# Substitutions in a minibinder against a DUF4873 protein

The target was a DUF4873 domain-containing protein from Nocardiaceae.

Target sequence: MTDFTDEHDEPTGYRGPAHVTVGQHPAVIVDVELSGNFEPISGRFVWRGRVRELTHALGGGVDVSAGTELAVATPDGSGVARVSGTDLWGSHMVDGVTRPPFPMRDDLENTDGLL

Starting minibinder: ESLFERIMRRFEEIYERLKEEMRKYDPDDYEATGEAMIAFLARELGISEEEVKRAFRETLKDDPYLFYRRPNGAMAIRGITREQLRRVFMRLLQ

Co-folded model of the target and the binder:
């Protein structure tokens, strides 16, 4: 039997409003789409996402270039991501740095069973 | 002006037109945006959509969260940065 990951499966994630903080600037509320999956070879949860309208929310005077770290807080938790670039609509694409600001599938399944 | 500089200027021009074209699409409709990007690039470069799809597959193949094929054969693109799109473009010009 061949085990494979279905390419069109939705990974664990979060879609909705989040508080996003850039450096010392006040947090702004923007829509995000975050997703990730456990990577067995590295033993780490890998997550990334899209942060919508961040430049507009910050007022245009804050540079959010590739490499900038964002603190991201959702109802389910908080985490840090790093900007990888912008997409065609000007949304910021990000790669996760810390644990994600949403429940990880592996974390939820294992932690619940061990507590 | 070097060959590289001419190619990069052509990329910048096409990228700006692609951005304008994509304004009429919902960025969260990954299938519609993926198909529109593929069709636009095929038209601009005078090549088949299949050739464009192959360039996307080859460029993004190690990032399954950004690019995947749905069961109906449609190409879904969850997101692509300018740099990732530049790499697709350069592959198409080889």
């Amino acid at each position: 039997m061949t085990d494979f990951t279905d390419e069109h499966d939705e990974p664990t994630g979060y879609r909705g409003p989040a508080h996003v903080t850039v450096g010392q600037h006040p947090a702004v509320i923007v829509d995000v789409e975050l997703s990730g999956n456990f990577e067995p070879i590295s033993g780490r949860f890998v997550w990334r996402g899209r942060v919508r309208e961040l430049t507009h929310a910050l007022g245009g005077g804050v540079d959010v270039s590739a490499g900038t770290e964002l603190a991201v807080a959702t109802p389910d938790g908080s985490g840090v991501a790093r900007v990888s670039g912008t997409d065609l609509w000007g949304s910021h694409m990000v790669d996760g740095v810390t644990r994600p600001p949403f429940p990880m599938r592996d974390d939820l399944e294992n932690t619940d069973g061990l507590l | 002006e070097s060959l590289f500089e001419r190619i990069m200027r052509r990329f910048e021009e096409i990228y700006e037109r692609l951005k304008e074209e994509m304004r009429k699409y919902d960025p969260d409709d990954y299938e519609a945006t993926g198909e529109a990007m593929i069709a636009f690039l095929a038209r601009e470069l005078g090549i088949s959509e299949e050739e464009v799809k192959r360039a996307f597959r080859e460029t993004l193949k190690d990032d399954p969260y950004l690019f995947y094929r749905r069961p109906n054969g449609a190409m879904a693109i969850r997101g692509i940065t300018r740099e990732q799109l530049r790499r697709v473009f350069m592959r198409l010009l080889q």

All structures and binding effects described here were predicted by computation, not measured.

## Met22Gln, Gly79Ser, Leu85Ala

When Met22Gln, Gly79Ser and Leu85Ala were introduced into the starting design, predicted binding was greatly weakened, and no reliable complex emerged. Binder Met22, in helix 1, had rested against target Trp89 and hydrogen-bonded to it through its backbone. Gly79 had grazed target Arg50 and Met93, and Leu85 had grazed target Leu88. Polar glutamine may have covered the tryptophan poorly, but the effects could not be separated. The starting design remained the baseline.

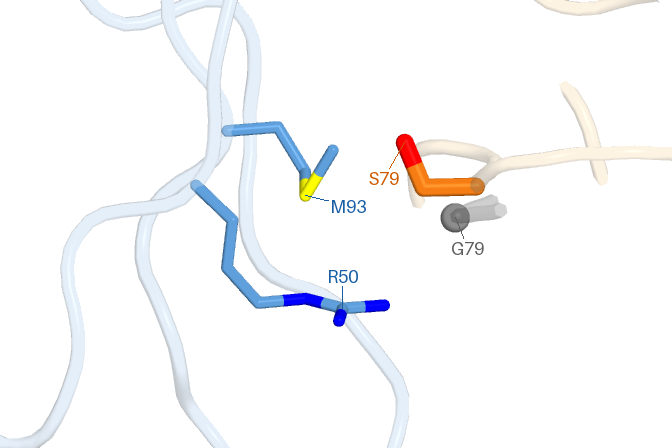
Gly79Ser laid onto the earlier pose near target Arg50 and Met93, with the old side chain gray, the new one orange and target residues blue. The close-ups each come from a single predicted structure, whose polar contacts are dashed; some don't hold up in repeat predictions, and the text doesn't count them.

## Tyr65Glu, Ile80Val

As modelled, Tyr65Glu with Ile80Val was a loss for binding. In a binder loop, Glu65 kept the tyrosine's contact with target Arg48 and added a salt bridge. Val80 lost a faint contact with target Leu88, while binder Leu85 settled against that residue. The new charge pair may not have made up for the missing aromatic ring. Neither substitution was kept.

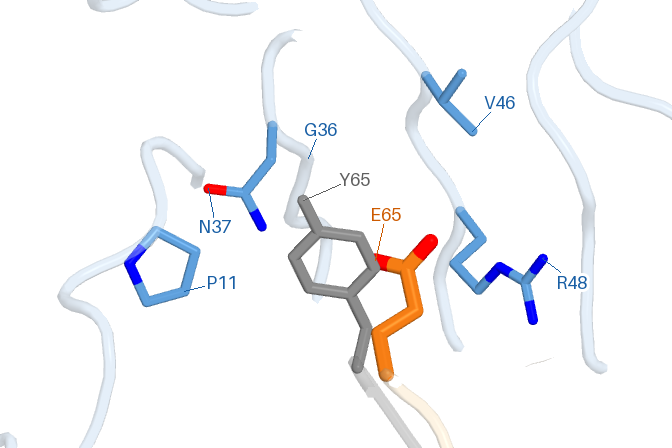
Tyr65Glu with target Gly36, Asn37, Val46 and Arg48.

## Pro27Phe, Arg78Ile

The predicted verdict on Pro27Phe with Arg78Ile was a severely impaired binder, with no dependable placement. Both binder loop residues had hydrogen-bonded to target Arg50 through their backbones, and Pro27 had also leaned on target Trp89. Replacing the rigid proline may have reshaped its loop, and branched isoleucine may have strained the other. The baseline stood.

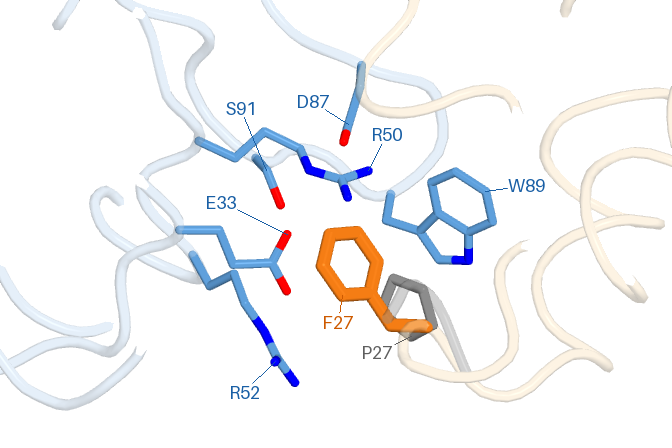
Pro27Phe with target Arg50, Arg52 and Trp89.

## Asp26Ser, Met37Ile, Ile80Val

With Asp26Ser, Met37Ile and Ile80Val introduced, predicted binding improved. Binder Ser26 brushed target Trp89, where aspartate had made no lasting contact. Ile37, in helix 2, kept methionine's contact with target Leu88, and Val80 still skimmed target Thr86, Asp87 and Leu88. Binder Pro27 lost its hydrogen bond to target Arg50. A less flexible hydrophobic side chain beside Leu88 may have helped, though no substitution could be credited alone. This variant became the baseline.

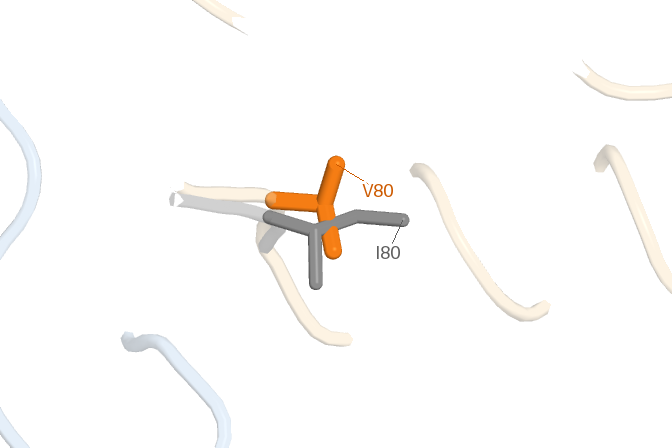
Ile80Val, with no target residue near enough to be drawn.

## Met22Leu, Gly34Leu, Val80Phe

Together, Met22Leu, Gly34Leu and Val80Phe amounted to a large predicted loss, leaving the binding mode unresolved. Binder Met22 had covered target Trp89, Gly34 in helix 2 had no regular target contact, and Val80 had lain lightly against the Leu88 loop. Added bulk at 34 and 80 may have crowded the binder's own fold. The variant was dropped.

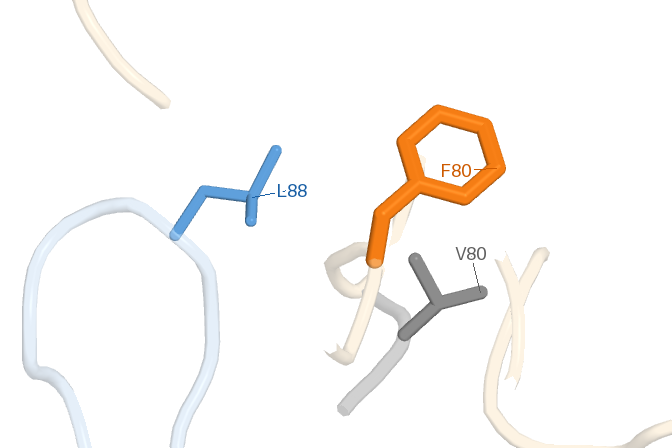
Val80Phe beside target Leu88.

## Lys19Arg, Asp28Glu, Tyr65Phe

For Lys19Arg, Asp28Glu and Tyr65Phe, the computed verdict was an impaired binder. Binder Arg19 traded lysine's packing against target Leu88 for a hydrogen bond to its backbone. Asp28 had formed salt bridges with target Arg15 and Arg52, but Glu28 kept only the Arg52 bridge. Phe65 retained tyrosine's contacts with target Arg48, Gly49 and Met93 and added Glu33. The lost packing or lost bridge could have accounted for the decline. None was retained.

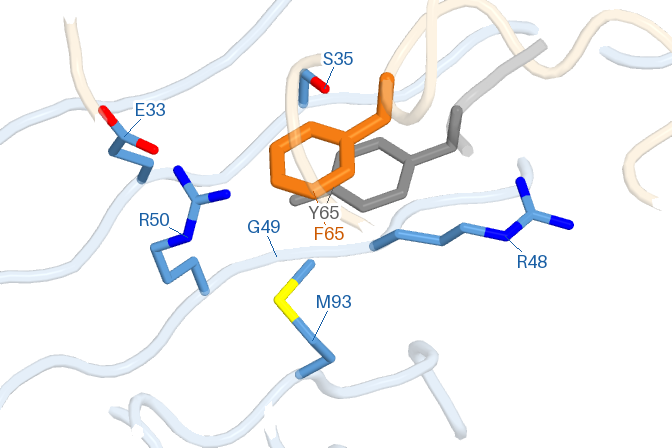
Tyr65Phe with target Glu33, Arg48, Gly49 and Met93.

## Leu18Trp, Lys19Leu

When Leu18Trp and Lys19Leu entered the baseline, predicted binding fell sharply, and the binder could not be placed reliably. Both original helix 1 residues had pressed against target Leu88. Tryptophan may have overfilled the space, while leucine lacked lysine's reach and charge. The pair was set aside.

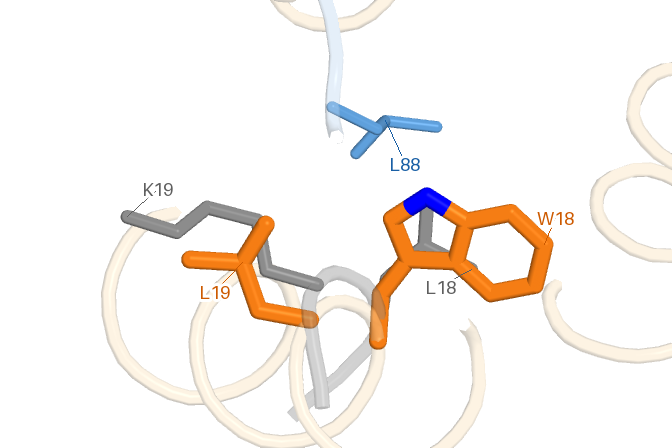
Leu18Trp and Lys19Leu laid onto the earlier pose beside target Leu88.

## Leu18Val, Arg82Lys

Leu18Val with Arg82Lys read as a major loss for predicted binding, without a trustworthy complex. Valine shortened a binder side chain that had met target Leu88, and it generally suits helices less well than leucine. Binder Arg82, in helix 4, had made a backbone-to-backbone hydrogen bond with target Thr86, which lysine could in principle also make. The baseline was unchanged.

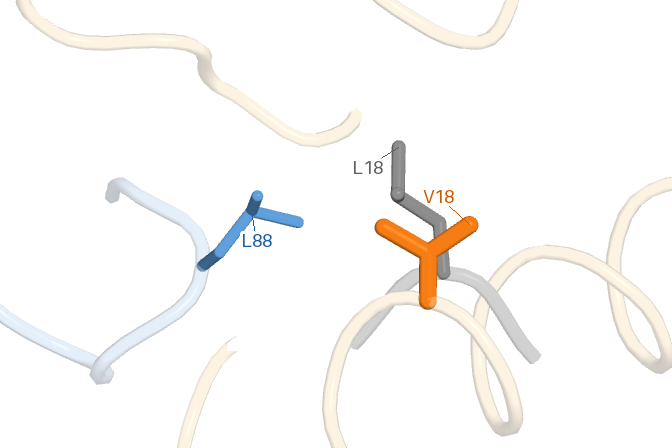
Leu18Val beside target Leu88.

## Tyr65Arg, Arg82Lys

The Tyr65Arg, Arg82Lys variant was predicted to be an impaired binder. Binder Arg65 left target Gly49 and Met93 for Ser35, Gly36 and Val46 and hydrogen-bonded to Asn37, but it stayed against the like-charged Arg48. Lys82 lost the backbone bond to target Thr86. Elsewhere, binder Arg70 and Pro71 reached target Asp6, and binder Arg78 paired with target Glu10. Repulsion and the missing bond may have outweighed these additions. Both substitutions were discarded.

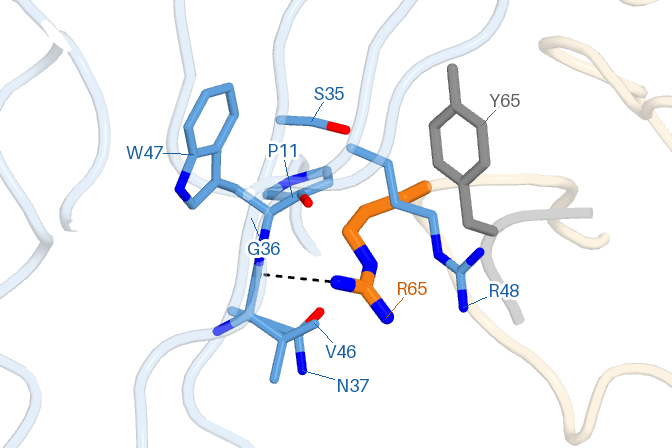
Tyr65Arg with target Ser35, Gly36, Asn37, Val46 and Arg48.

## Lys19Leu, Val80Ile

Introducing Lys19Leu and Val80Ile greatly weakened predicted binding and left no credible pose. Binder Lys19 had lain against target Leu88, which Val80 had only grazed. Isoleucine at 80 had been compatible with the starting complex, so suspicion fell mainly on Lys19Leu. Neither was carried forward.

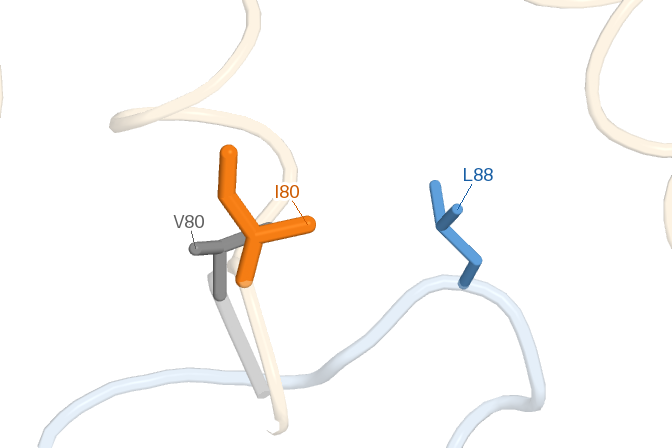
Val80Ile beside target Leu88.

## Lys19Asn, Asp28Tyr, Leu85Lys

In the predictions, Lys19Asn, Asp28Tyr and Leu85Lys were a heavy loss, with no settled binding mode. Binder Lys19 and Leu85 had both contacted target Leu88; the replacements offered it a short polar group and a new charge. Tyrosine also removed the carboxylate that had paired binder Asp28 with target Arg15 and Arg52. Any of these could have been damaging, and the baseline held.

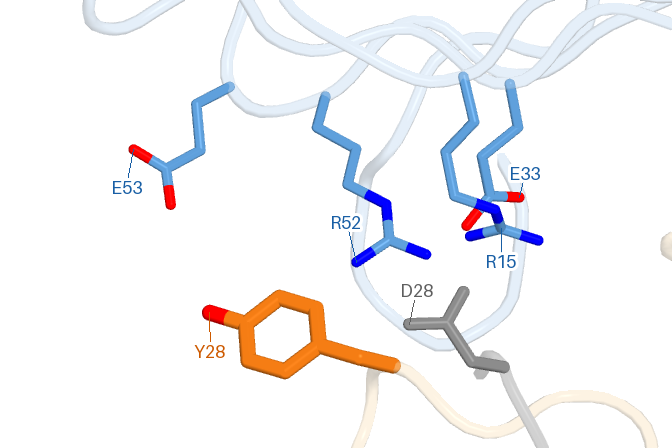
Asp28Tyr laid onto the earlier pose near target Arg15, Glu33 and Arg52.

## Leu18Phe, Lys19Glu

The modelled verdict on Leu18Phe with Lys19Glu was a badly impaired binder that found no reliable position. Both binder sites had bordered target Leu88. The phenyl ring may have fitted poorly, and glutamate shortened lysine's aliphatic stretch while reversing its charge near target Asp87. The pair was not adopted.

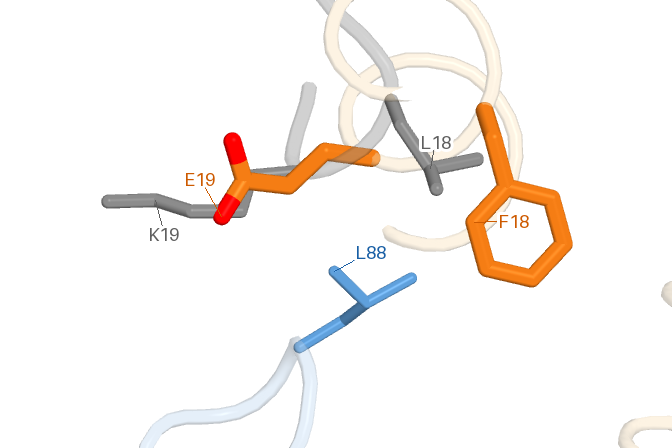
Leu18Phe and Lys19Glu beside target Leu88.

## Leu18Glu, Arg78Asp

When Leu18Glu and Arg78Asp were introduced, predicted binding dropped steeply and the pose became uncertain. Glutamate put a charge where binder Leu18 had met target Leu88, probably an expensive place to bury one. Aspartate may also have disturbed the binder loop whose backbone had bonded to target Arg50. The baseline stayed.

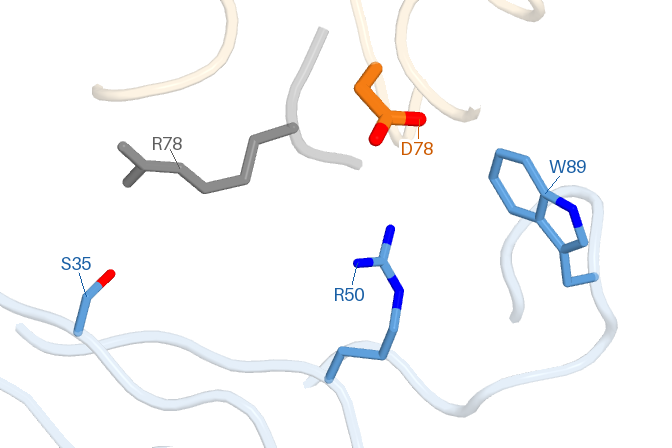
Arg78Asp laid onto the earlier pose near target Ser35, Arg50 and Trp89.

## Met22Lys, Thr81Tyr

Met22Lys with Thr81Tyr came out as a large predicted loss, with no convincing complex. Lysine brought charge to the binder site that had covered target Trp89. Binder Thr81 had sat against Gly85 and Met93 on the target's strands, where a tyrosine may have been too large. Neither was kept.

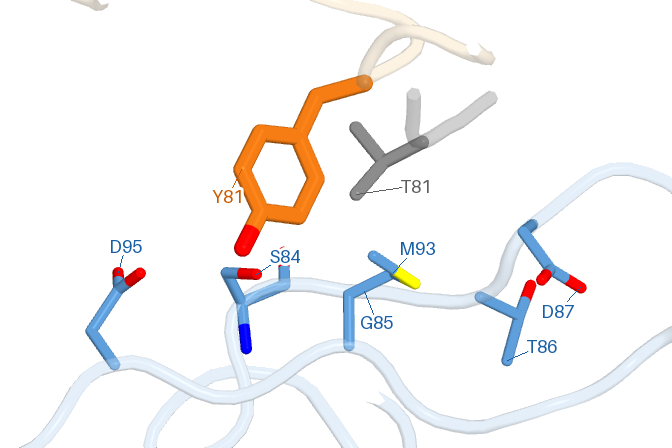
Thr81Tyr laid onto the earlier pose near target Gly85, Thr86 and Met93.

## Leu66Val, Arg69Ile

For Leu66Val with Arg69Ile, the predicted verdict was an improved binder. Neither binder position made lasting target contact before or after. Nearby Tyr65, however, gave up target Met93 and gained hydrogen bonds to the backbones of target Asn37 and Val46. Isoleucine suits a strand such as the one holding position 69, so the pair may have helped indirectly by repositioning Tyr65. This variant became the baseline.

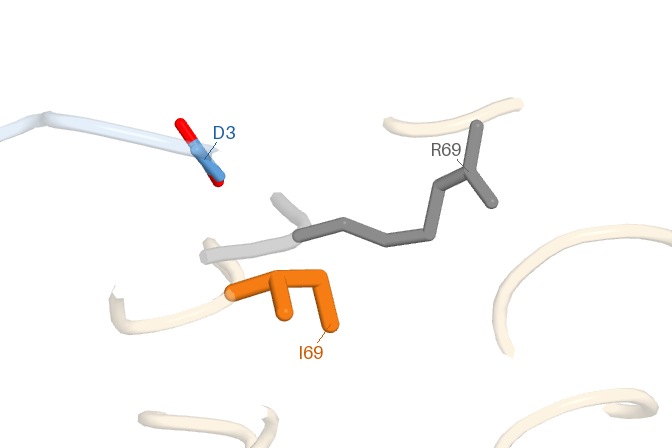
Arg69Ile with target Asp3.

## Ile37Phe, Ile69Arg, Arg86Glu

With Ile37Phe, Ile69Arg and Arg86Glu in the baseline, predicted binding was much weaker, and no dependable pose remained. Of these binder residues, only Ile37 had consistently touched the target, at Leu88, where phenylalanine may have been too bulky. Arg69 had been tolerated in earlier baselines, while the charge reversal at 86 could have acted indirectly. The variant was dropped.

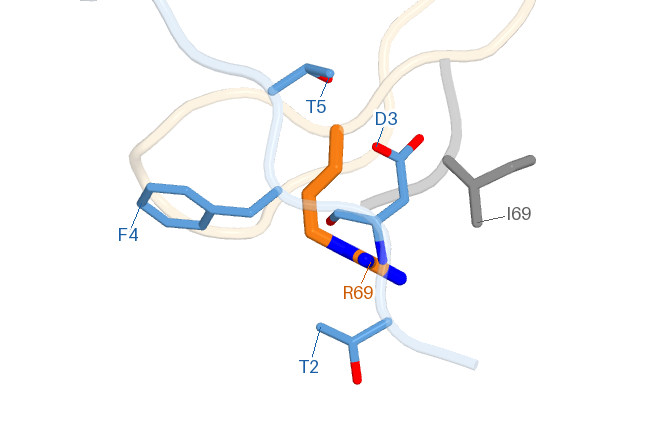
Ile69Arg laid onto the earlier pose near target Thr2, Asp3, Phe4 and Thr5.

## Met22Phe, Thr81Glu, Leu85Ala

As computed, Met22Phe, Thr81Glu and Leu85Ala were a severe loss, leaving the complex undefined. The original binder residues had contacted target Trp89, Gly85 with Met93, and Leu88, respectively. A rigid ring, a new charge and a truncated side chain could each have spoiled that fit. The baseline was retained.

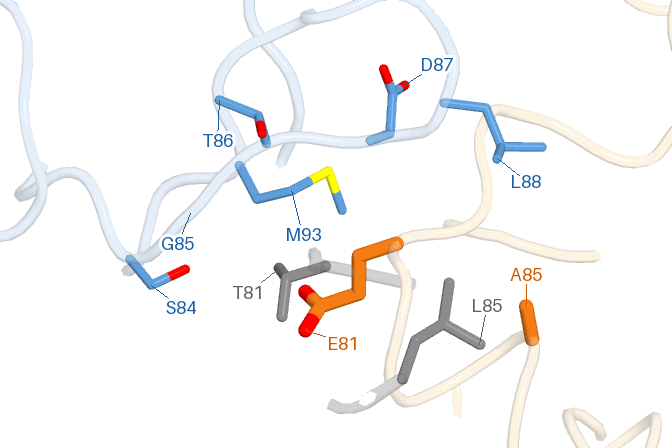
Thr81Glu and Leu85Ala with target Gly85, Thr86, Leu88 and Met93.

## Pro27Ile, Ile69Val, Leu85Glu

The Pro27Ile, Ile69Val, Leu85Glu variant was predicted to be strongly impaired, with no secure placement. It removed the binder proline beside target Trp89 and put an acid where binder Leu85 had met target Leu88. Those changes seemed likelier causes than trimming Ile69, which had no persistent target contact. None was carried forward.

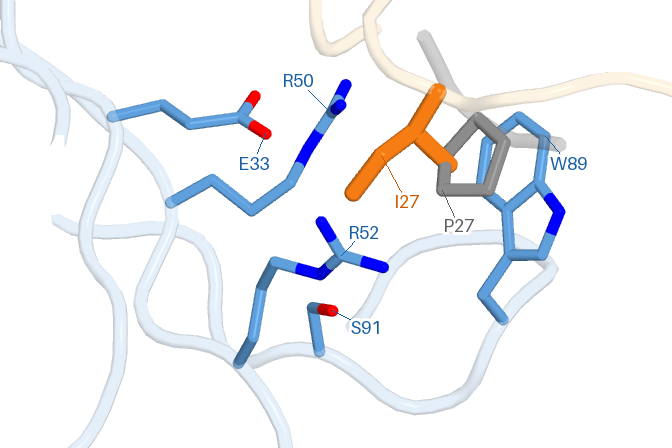
Pro27Ile with target Arg50, Arg52 and Trp89.

## The final design

The best design carried Asp26Ser, Met37Ile, Leu66Val, Arg69Ile and Ile80Val. It was predicted to bind far better than the starting design, with a confidently modelled interface.

Final sequence: ESLFERIMRRFEEIYERLKEEMRKYSPDDYEATGEAIIAFLARELGISEEEVKRAFRETLKDDPYVFYIRPNGAMAIRGVTREQLRRVFMRLLQ

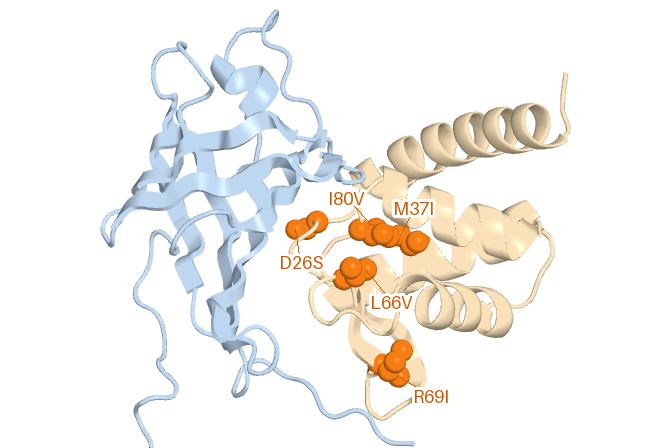
The final complex, with the target pale blue, the binder pale orange and side chains that differ from the start as orange spheres.

## What the target wants from a binder

The predictions favor a close-fitting, largely nonpolar cradle for the target's Leu88 and Trp89 loop. Binder Tyr15, Leu18, Lys19, Ile37 and Leu85 surrounded Leu88. Met22, Pro27 and Thr33 lay against Trp89, with hydrogen bonds from the backbones of Met22 and Tyr25. Every variant that replaced Leu18, Lys19, Met22, Pro27 or Leu85 fared worse, even with hydrophobic replacements, so shape appeared to matter as well as polarity.

Around this cradle, the models favor short acids at binder 28, facing target Arg15 and Arg52, and at binder 63, facing target Arg48. They favor tyrosine at 65, lying against target Gly36 and Arg48 and hydrogen-bonding to Asn37 and Val46, and a compact threonine at 81 against target Gly85 and Met93. Binder Tyr30 bonded to target Glu33, and the backbones of binder Arg78 and Arg82 bonded to target Arg50 and Thr86.

The predictions argue against bulky rings or new charges in the cradle, and against a positive side chain at 65 beside target Arg48. Extra salt bridges did not guarantee a gain, whereas modest changes at and behind the interface accompanied the improvements. Because substitutions always came in groups, these preferences remain inferences for any single position.